# Designing an antibody against the N-terminal domain of an RsbRD protein

The surface this antibody covers is mostly helical. Charged and polar side chains dominate it, interrupted by a nonpolar patch of leucine, alanine and proline. It belongs to the RsbT co-antagonist protein RsbRD N-terminal domain-containing protein from an Acidobacteriota bacterium.

Target sequence: MDMNTVIGVVERNAGKLAERWLERLHKEAGMEDYAREPAPFLLDHVRDAYQEIGTYLDQPRHQVIAEHFRATGMRRRERGLPLAEVIRAVQLARTVLWQYVIEQGIFDSTVNLYQALNLYRQIVTFFDQAVLYAVEGYFETASGEP

Starting antibody Fv: VH: QVQLQESGPGLVKPSETLSLTCTVSGGSISDKEYSWGWIRQPPGKGLEWIGSIDSSGNTYYNPSLKSRVTISVDTSKNQFSLKMNSMTAADTAVYYCARLSGGSSNPRYQGRYEAIDYWGQGTLVTVSS VL: QSALTQPPSVSGAPGQRVAISCTGSSAIINDDNYVHWYQQLPRTAPKLLIYGNYPANSGVPDRFSGSQSGTSASLVITGLQPEDEADYFCQSWDISLNALVFGTGTKVTVL

Here is the predicted structure of the unmutated complex.
């Protein structure tokens, strides 16, 4: 299964991945404040990210994507969520994504090894940037606020 | 704590237009994460979705009602509204305004996850003959 | 007729388990759609009880759970309580109509 096919499978199954992420969140130590948030808040944001994952992996530094994740960080601060939990939530989303990619058999053939390593590099790059943008947004003051 | 409050007439004559307004407090109607909508429930019966409007102004209507329904937003008043033309006795119901979550910007997944996460108290609208 | 079918009523004694089914076509209930559940207590507005397969918020008692498989979804109440007596509605999205669809509703009676 090639990289583009695996990305397409992820996008089509984003709802299931979001559910896996939520199950992991509820089991993760130190995530108590985040885990109390309503299910729509928790599932919708991570599901939407998985639905657009191909776009995010292709251009992780694009200004529109950067603004989106900065806004995400700001909104989590406004809800009173600790920054450590916000970062861990993003890290869990990466872990869930990569485990799902492995399950799709990208490592079943040595012919696919280069594609698998390249996909892993793209995933790491994207999630590193998403954390950076979320931290930047977390510390920004919304216009007109004290 | 978002809160939704319906306002408008409780009595409408047949063939006239229903006009209801929902006032949003404890949140912003411009919040890109939410859509705003209307649901009705005839007395003693089930629920029927009327339509919704997203933060970009796109409207989505129940196909059976689409020809006579208009939903609009007034951001300066933090309100959204329902207009329904050509009312009949069959339109007698409790009308609820609602906040919807679970929207997607991807057209392939439009609506697939949407739920009503907050409901107004509802207002009874009677169409007298 | 609603495209999402529920039993008109179910009943149980306090402490018992009840299950409410919600069935529809693959255009409405499928692996890509969430199925949600609402509780409507007598003379009140509905409230979101289950978002997808999960409690909508921390205020929802642990005895409520949702599941979905194929073209069917289920709401289960374990340890039924007198305050659970209400109408319950499932809801999803019909991709063929581009419309939000509610189930026919189920009245839960506590004996």
């Amino acid at each position: 299964m090639d990289m583009n096919t695996v990305i397409g499978v992820v996008e089509r199954n984003a709802g299931k991945l979001a559910e896996r992420w939520l199950e992991r969140l509820h089991k993760e130590a130190g995530m108590e404040d985040y885990a109390r948030e309503p299910a729509p808040f928790l599932l919708d944001h991570v599901r939407d990210a998985y639905q657009e994952i191909g776009t995010y992996l292709d251009q992780p530094r694009h200004q529109v994507i950067a603004e989106h994740f900065r806004a995400t960080g700001m909104r989590r601060r406004e809800r009173g969520l600790p920054l450590a939990e916000v970062i861990r939530a993003v890290q869990l989303a990466r872990t869930v994504l990569w485990q799902y990619v492995i399950e799709q058999g990208i490592f079943d053939s040595t012919v696919n090894l280069y594609q698998a390593l390249n996909l892993y590099r793209q995933i790491v790059t994207f999630f590193d940037q998403a954390v950076l943008y979320a931290v930047e947004g977390y510390f920004e003051t919304a216009s007109g606020e004290p | 704590q978002v809160q939704l409050q319906e306002s408008g007439p409780g009595l409408v004559k047949p063939s006239e237009t229903l006009s209801l307004t929902c006032t949003v407090s404890g949140g912003s109607i411009s919040d890109k994460e939410y859509s705003w909508g209307w649901i009705r429930q005839p007395p003693g019966k089930g629920l029927e979705w009327i339509g919704s409007i997203d933060s970009s102004g796109n409207t989505y209507y129940n196909p059976s009602l689409k020809s006579r329904v208009t939903i609009s937003v007034d951001t300066s008043k933090n309100q959204f509204s329902l207009k329904m033309n050509s009312m009949t006795a069959a339109d007698t119901a409790v009308y609820y305004c609602a906040r919807l979550s679970g929207g997607s910007s991807n057209p392939r997944y439009q609506g697939r996850y949407e739920a009503i996460d907050y409901w107004g108290q509802g207002t009874l609208v009677t169409v007298s003959s | 007729q609603s495209a999402l079918t529920q039993p008109p009523s179910v009943s149980g004694a306090p402490g018992q388990r009840v299950a409410i089914s919600c069935t529809g076509s693959s255009a409405i209930i499928n692996d890509d759609n969430y199925v949600h559940w609402y509780q409507q207590l007598p003379r009140t507005a509905p409230k979101l009880l289950i978002y997808g397969n999960y409690p909508a918020n921390s205020g929802v008692p642990d005895r409520f759970s949702g599941s979905q498989s194929g073209t069917s979804a289920s709401l289960v109440i374990t340890g039924l309580q007198p305050e659970d007596e209400a109408d319950y509605f499932c809801q999803s999205w019909d991709i063929s109509l581009n419309a939000l669809v509610f189930g026919t509703g189920t009245k839960v009676t506590v004996l």

Numbering runs sequentially along each chain and follows no antibody scheme. All structures and outcomes here are computed predictions, not measurements. Each step mutates the working design, the best so far, and is compared with it.

## Light-chain Y51->M + Y54->I

What is your verdict on this pair: tighter, looser or the same? Far looser, by prediction.

Light-chain Y51, a framework residue, rests against target A39, P40 and L43 and hydrogen-bonds to D44. Light-chain Y54 covers target E19, L22 and E23, also bonding to E23. The variant cannot be placed reliably, which suggests that at least one tyrosine matters. Both stay.

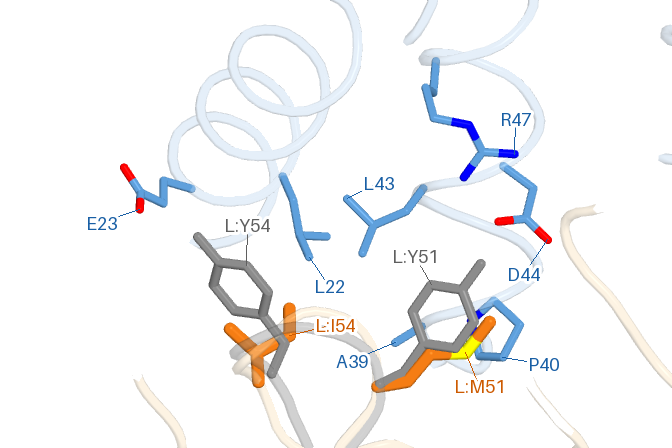
Light-chain Y51->M + Y54->I overlaid on the earlier pose, with old side chains gray, new ones orange, and target residues including L22, P40 and D44 blue. Dashes in these pictures mark polar contacts in a single prediction; the text counts only contacts that most of the models share.

## Heavy-chain Y34->W + G103->Q

Suppose the working design acquires these mutations: which way would binding move? Probably nowhere; the prediction stays about flat.

Heavy-chain position 34 makes no lasting target contact with either ring. Heavy-chain G103 grazes target R47 and D48, while glutamine makes a backbone hydrogen bond to R47. Elsewhere, heavy-chain E33 stops leaning on target H45. Neither mutation is kept.

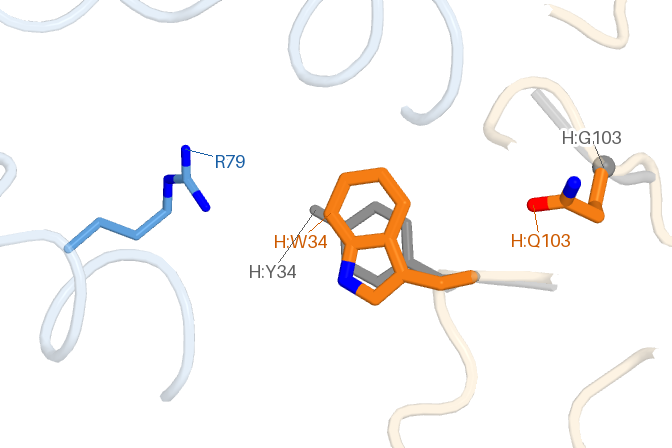
Heavy-chain Y34->W + G103->Q, shown with target R79.

## Heavy-chain N106->T

Up, down or flat: how does this threonine affect predicted binding? Down.

Both side chains hydrogen-bond to target E52. Heavy-chain E33 loses its packing against target H45, but that also happens in the previous step without penalty. The contacts therefore leave the decline unexplained, and asparagine stays.

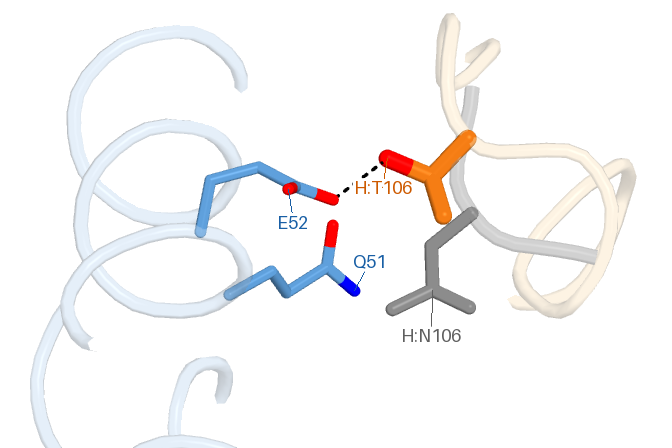
Heavy-chain N106->T beside target Q51 and E52.

## Heavy-chain S105->N + Y109->Q

If we can afford only variants that improve binding, does this one qualify? It does not; predicted binding falls.

Heavy-chain Y109 lies against target Q51 and hydrogen-bonds to the backbone of E11, whereas glutamine only brushes Q51. Heavy-chain position 105 also loses its faint touch on target E52. The missing ring is a plausible cause, though the mutations are not tested separately. We drop both.

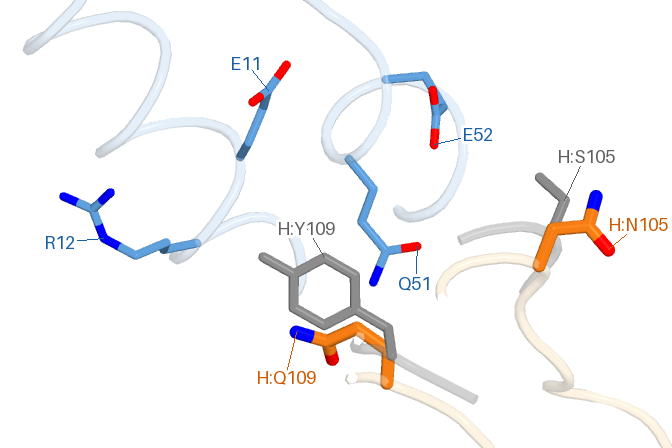
Heavy-chain S105->N + Y109->Q with target E11, R12, Q51 and E52.

## Light-chain D32->E + N53->S

In which direction does this pair push binding? Strongly upward, in the prediction.

Light-chain D32 hardly reaches target R12, but glutamate, one carbon longer, settles against it. Light-chain N53 only skims target E19, while the smaller serine hydrogen-bonds to it, including through the backbone. Light-chain Y34 also gains packing against target E19 and R47, although light-chain Y54 loses its bond to target E23 and heavy-chain E33 its packing on target H45.

The light chain seems to sit more snugly, but neither mutation can take sole credit. Both enter the working design.

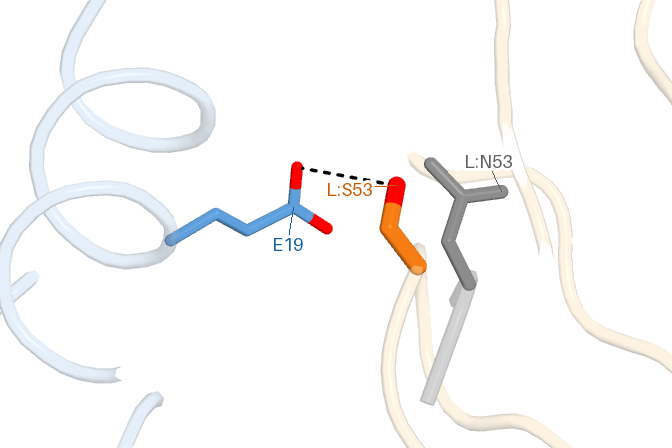
Light-chain N53->S beside target E19.

## Light-chain Y34->E

What does this glutamate do to affinity? It sharply lowers the predicted affinity.

The tyrosine lies across target G15, E19 and R47 and hydrogen-bonds to the G15 backbone. A glycine leaves a helix surface open for a flat ring to approach. Glutamate probably covers that surface poorly and may repel target E19, though the variant gives no trustworthy arrangement to inspect. Tyrosine stays.

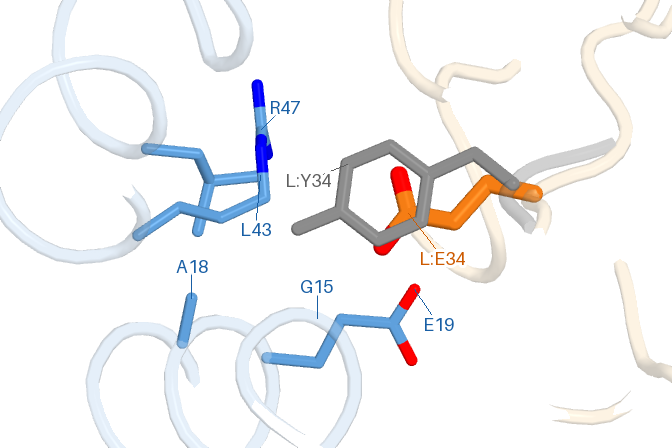
Light-chain Y34->E with target G15, A18, E19, L43 and R47.

## Light-chain Y51->I

Tighter, looser or the same with isoleucine here? Much looser, as modelled.

In the working design, this tyrosine covers target A39, P40 and L43 and hydrogen-bonds to D44 and R47. With isoleucine, the antibody's placement becomes uncertain. Hydrophobicity alone appears insufficient: like the earlier methionine, isoleucine lacks both ring and hydroxyl. We reject it.

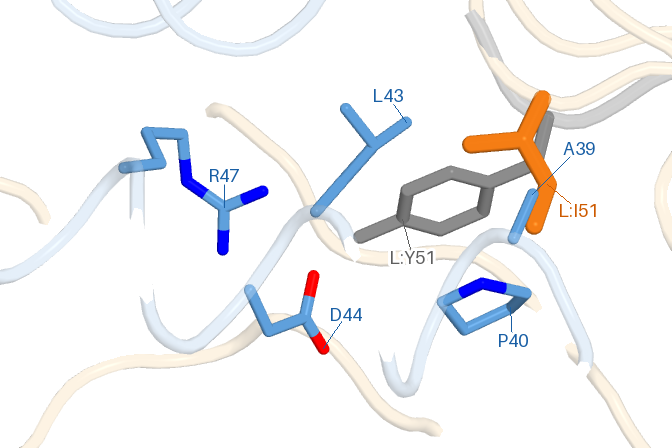
Light-chain Y51->I overlaid on the earlier pose, with target A39, P40, L43, D44 and R47.

## Heavy-chain E33->F + light-chain Y34->K

Imagine making both mutations: where would binding go? Steeply downward, the prediction says.

Heavy-chain E33 forms a salt bridge with target R75, which phenylalanine cannot do. Lysine removes the light-chain ring that spans target G15, E19 and R47. No dependable complex emerges, and either loss could be responsible, so both original residues remain.

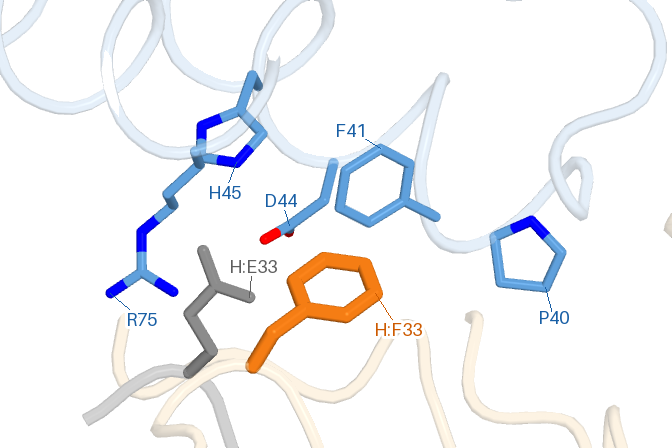
Heavy-chain E33->F with target P40, F41, D44, H45 and R75.

## Light-chain Y34->A + S53->N

Is the answer for this pair up, down or flat? Down, for computed binding.

Alanine keeps none of the tyrosine's steady contacts. The restored asparagine still hydrogen-bonds to target E19, but lacks serine's backbone bond. The fall is milder than in the variants with a charge at light-chain position 34, hinting that a gap is easier to tolerate there, although the accompanying mutations blur the comparison. Neither mutation is retained.

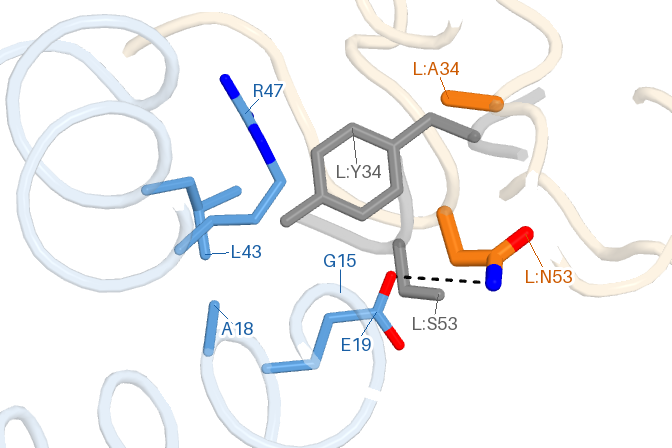
Light-chain Y34->A + S53->N with target residues including G15, E19 and R47.

## Heavy-chain G102->W + G103->D

Would this pair earn a place on a budget reserved for improvements? No; predicted binding drops a long way.

Heavy-chain G102 makes a backbone hydrogen bond to target D44, and heavy-chain G103 sits near target R47 and D48. Tryptophan may crowd this close approach, and aspartate may repel the target's acids. With no reliable placement, both remain inferences. The glycines stay.

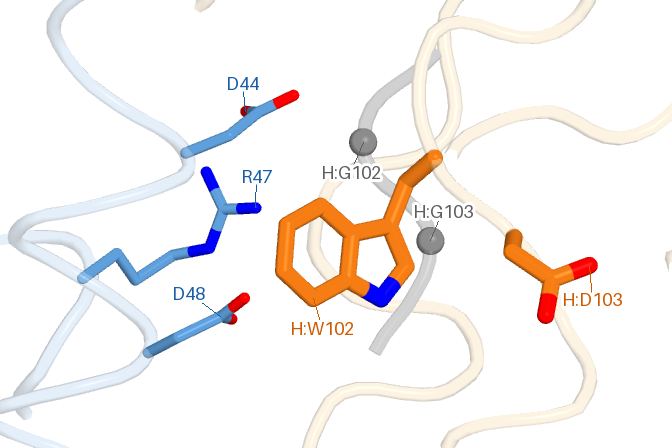
Heavy-chain G102->W + G103->D overlaid on the earlier pose, with target D44, R47 and D48.

## Heavy-chain Y113->W + light-chain G52->E

Which way do these mutations push binding? Far downward, as computed.

Heavy-chain Y113 rests on target G15 and R47 and hydrogen-bonds to Q51, while light-chain G52 just touches target E19. The variant's position is unresolved. Tryptophan may fit badly and lacks the hydroxyl, and the new glutamate could face a like charge. We keep neither.

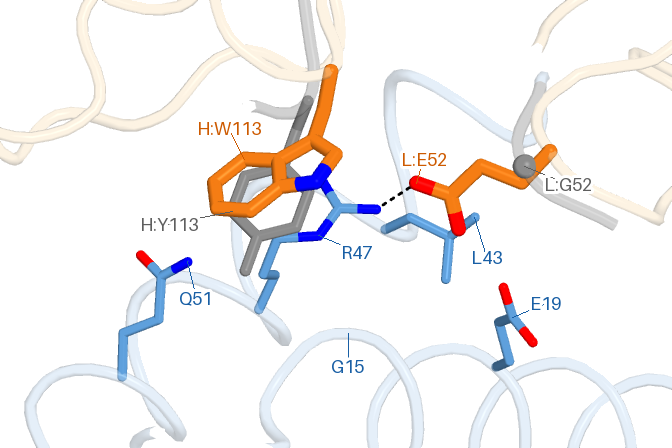
Heavy-chain Y113->W + light-chain G52->E with target G15, E19, L43, R47 and Q51.

## Heavy-chain G102->Q + light-chain E32->Y

What happens to affinity with this pair? It is predicted to fall heavily.

The mutations alter the heavy-chain residue whose backbone bonds to target D44 and remove the light-chain acid beside target R12. No convincing complex results. Both variants that enlarge heavy-chain G102 fare badly, consistent with tight space, but each carries a second mutation. The working design is unchanged.

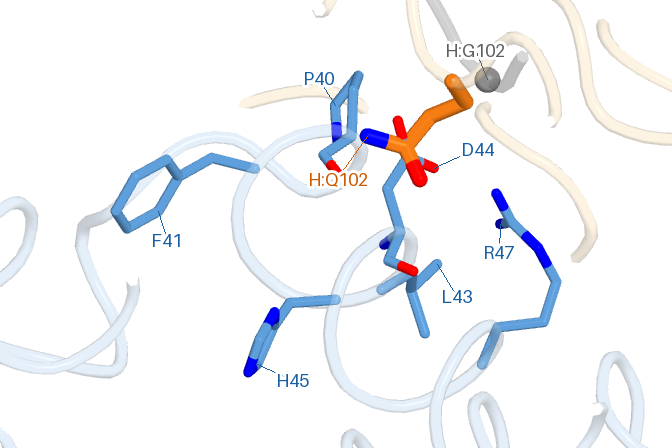
Heavy-chain G102->Q overlaid on the earlier pose, with target residues including P40, D44 and R47.

## Light-chain Y54->F

Your verdict on removing this hydroxyl: tighter, looser or the same? Tighter, by prediction.

The tyrosine contacts target L22 and E23, having lost its hydrogen bond to E23 when the earlier light-chain pair was adopted. Phenylalanine keeps that packing and adds target E19 and H26. Shedding a hydroxyl with no target partner plausibly lets the ring nestle better. Light-chain F54 joins the working design.

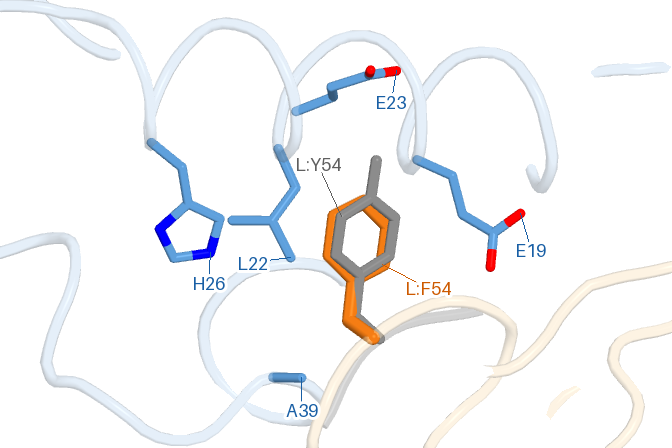
Light-chain Y54->F with target E19, L22, E23, H26 and A39.

## Light-chain W93->S

If the working design traded this tryptophan for serine, where would binding move? Probably nowhere; it is predicted to hold about level.

Neither residue steadily touches the target. Elsewhere, heavy-chain G102, S104 and S105 gain hydrogen bonds to target R47 or D48, while heavy-chain Y113 loses packing on target G15 and light-chain E32 on target R12. These shifts may offset each other. Tryptophan stays.

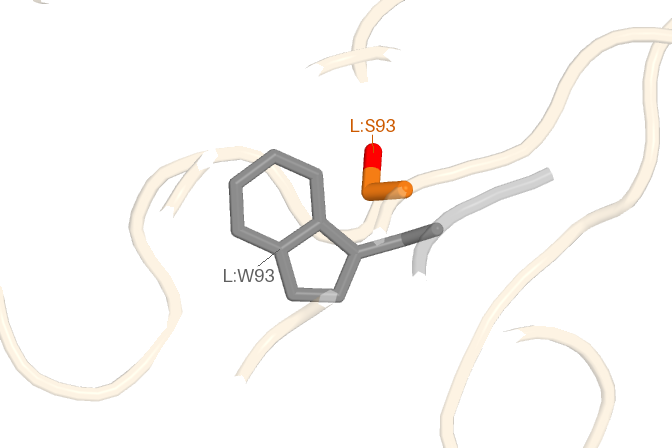
Light-chain W93->S, with no target residue near enough to draw.

## Light-chain F54->D

Up, down or flat with aspartate here? Far down, in predicted binding.

Phenylalanine covers target E19, L22, E23 and H26. Aspartate would offer little nonpolar surface and bring negative charge near two glutamates, which probably explains why the variant has no well-defined placement. Phenylalanine remains.

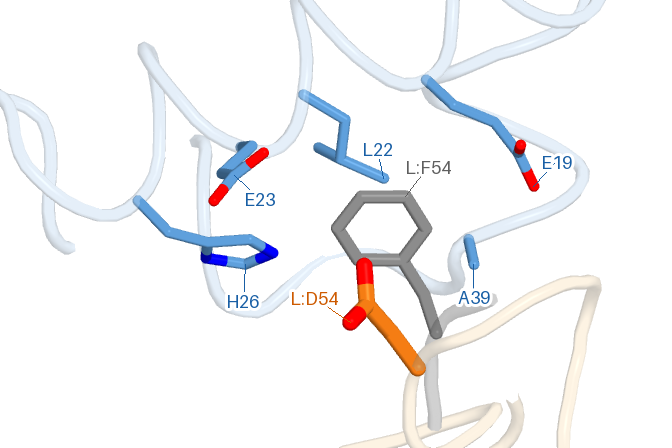
Light-chain F54->D overlaid on the earlier pose, with target E19, L22, E23, H26 and A39.

## Heavy-chain D31->Y + E33->Q

We pay only for better binding, so does this pair qualify? It does not; modelled binding weakens.

Both heavy-chain acids form salt bridges with target R75. Tyrosine makes no lasting contact, glutamine only grazes R75, and light-chain N57 loses its packing on target P38. Removing the charge of heavy-chain E33 should ease repulsion from nearby target D44, but apparently too little to compensate. The acids stay.

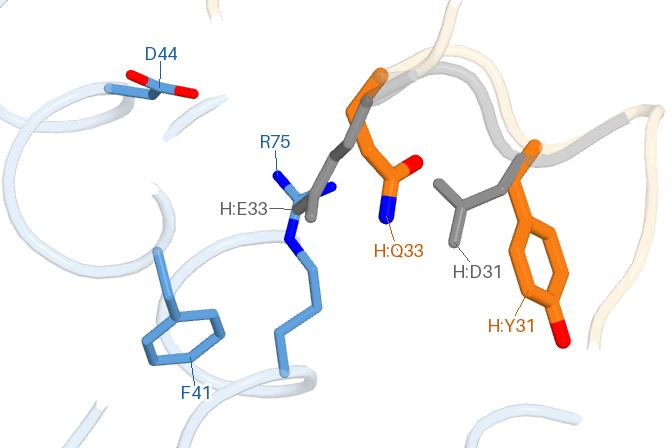
Heavy-chain D31->Y + E33->Q with target F41, D44 and R75.

## Heavy-chain S101->R + light-chain I28->E

What do these mutations do to affinity? They raise it, as predicted by the computation.

Heavy-chain S101 touches target P40; arginine preserves that contact and adds a salt bridge to target D44. Light-chain Y51 regains a hydrogen bond to that aspartate, and heavy-chain E33 no longer holds a like charge close to it. In exchange, target R75 loses its salt bridge with heavy-chain D31 and its packing with heavy-chain E33.

Light-chain position 28 has no steady target contact before or after, so arginine is the likelier contributor, though it is never tested alone. Both mutations are carried forward.

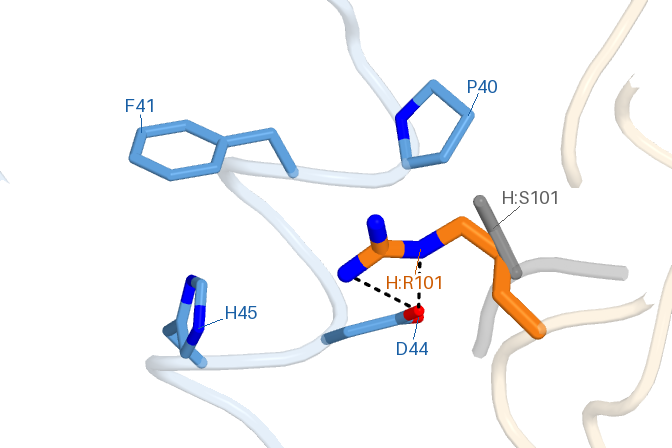
Heavy-chain S101->R with target P40, F41, D44 and H45.

## What does this target want from a binder?

The best design overall combines light-chain I28->E + D32->E + N53->S + Y54->F with heavy-chain S101->R. It is predicted to bind far better than the start, and its interface is modelled with confidence.

Final design: VH: QVQLQESGPGLVKPSETLSLTCTVSGGSISDKEYSWGWIRQPPGKGLEWIGSIDSSGNTYYNPSLKSRVTISVDTSKNQFSLKMNSMTAADTAVYYCARLRGGSSNPRYQGRYEAIDYWGQGTLVTVSS VL: QSALTQPPSVSGAPGQRVAISCTGSSAEINDENYVHWYQQLPRTAPKLLIYGSFPANSGVPDRFSGSQSGTSASLVITGLQPEDEADYFCQSWDISLNALVFGTGTKVTVL

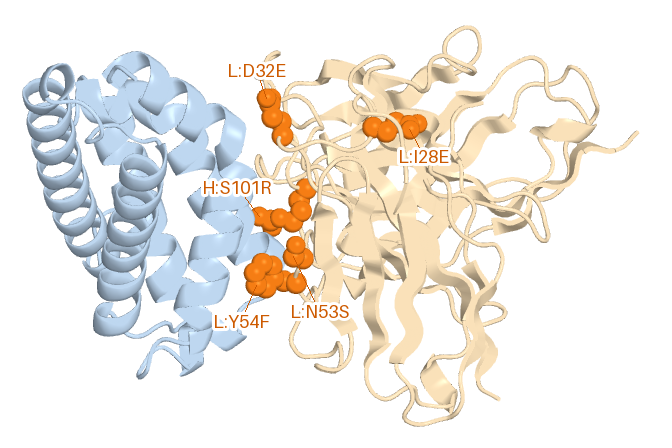
The whole final complex, with the target pale blue, the binder pale orange, and side chains that differ from the start as orange spheres.

The predictions favor aromatic rings on the light chain: Y34 over target G15, E19 and R47; Y51 over target A39, P40 and L43, bonding to D44; and F54 against target E19, L22, E23 and H26. Heavy-chain Y109 beside target Q51 and heavy-chain Y113 beside target R47 also look worth preserving, though that evidence comes from paired mutations.

Around the rings, they favor complementary charges: light-chain D31 and E32 facing target K16 and R12, heavy-chain E33 facing target R75, and heavy-chain R101 facing target D44. Small residues appear to suit close backbone approaches, with light-chain S53 at target E19 and heavy-chain G102 at target D44.

They argue against replacing the contacting rings with charged or aliphatic side chains, and against threonine for heavy-chain N106. More tentatively, they discourage adding bulk at heavy-chain G102, placing new acids near target E19 or D48, and leaving target R75 without an acidic partner.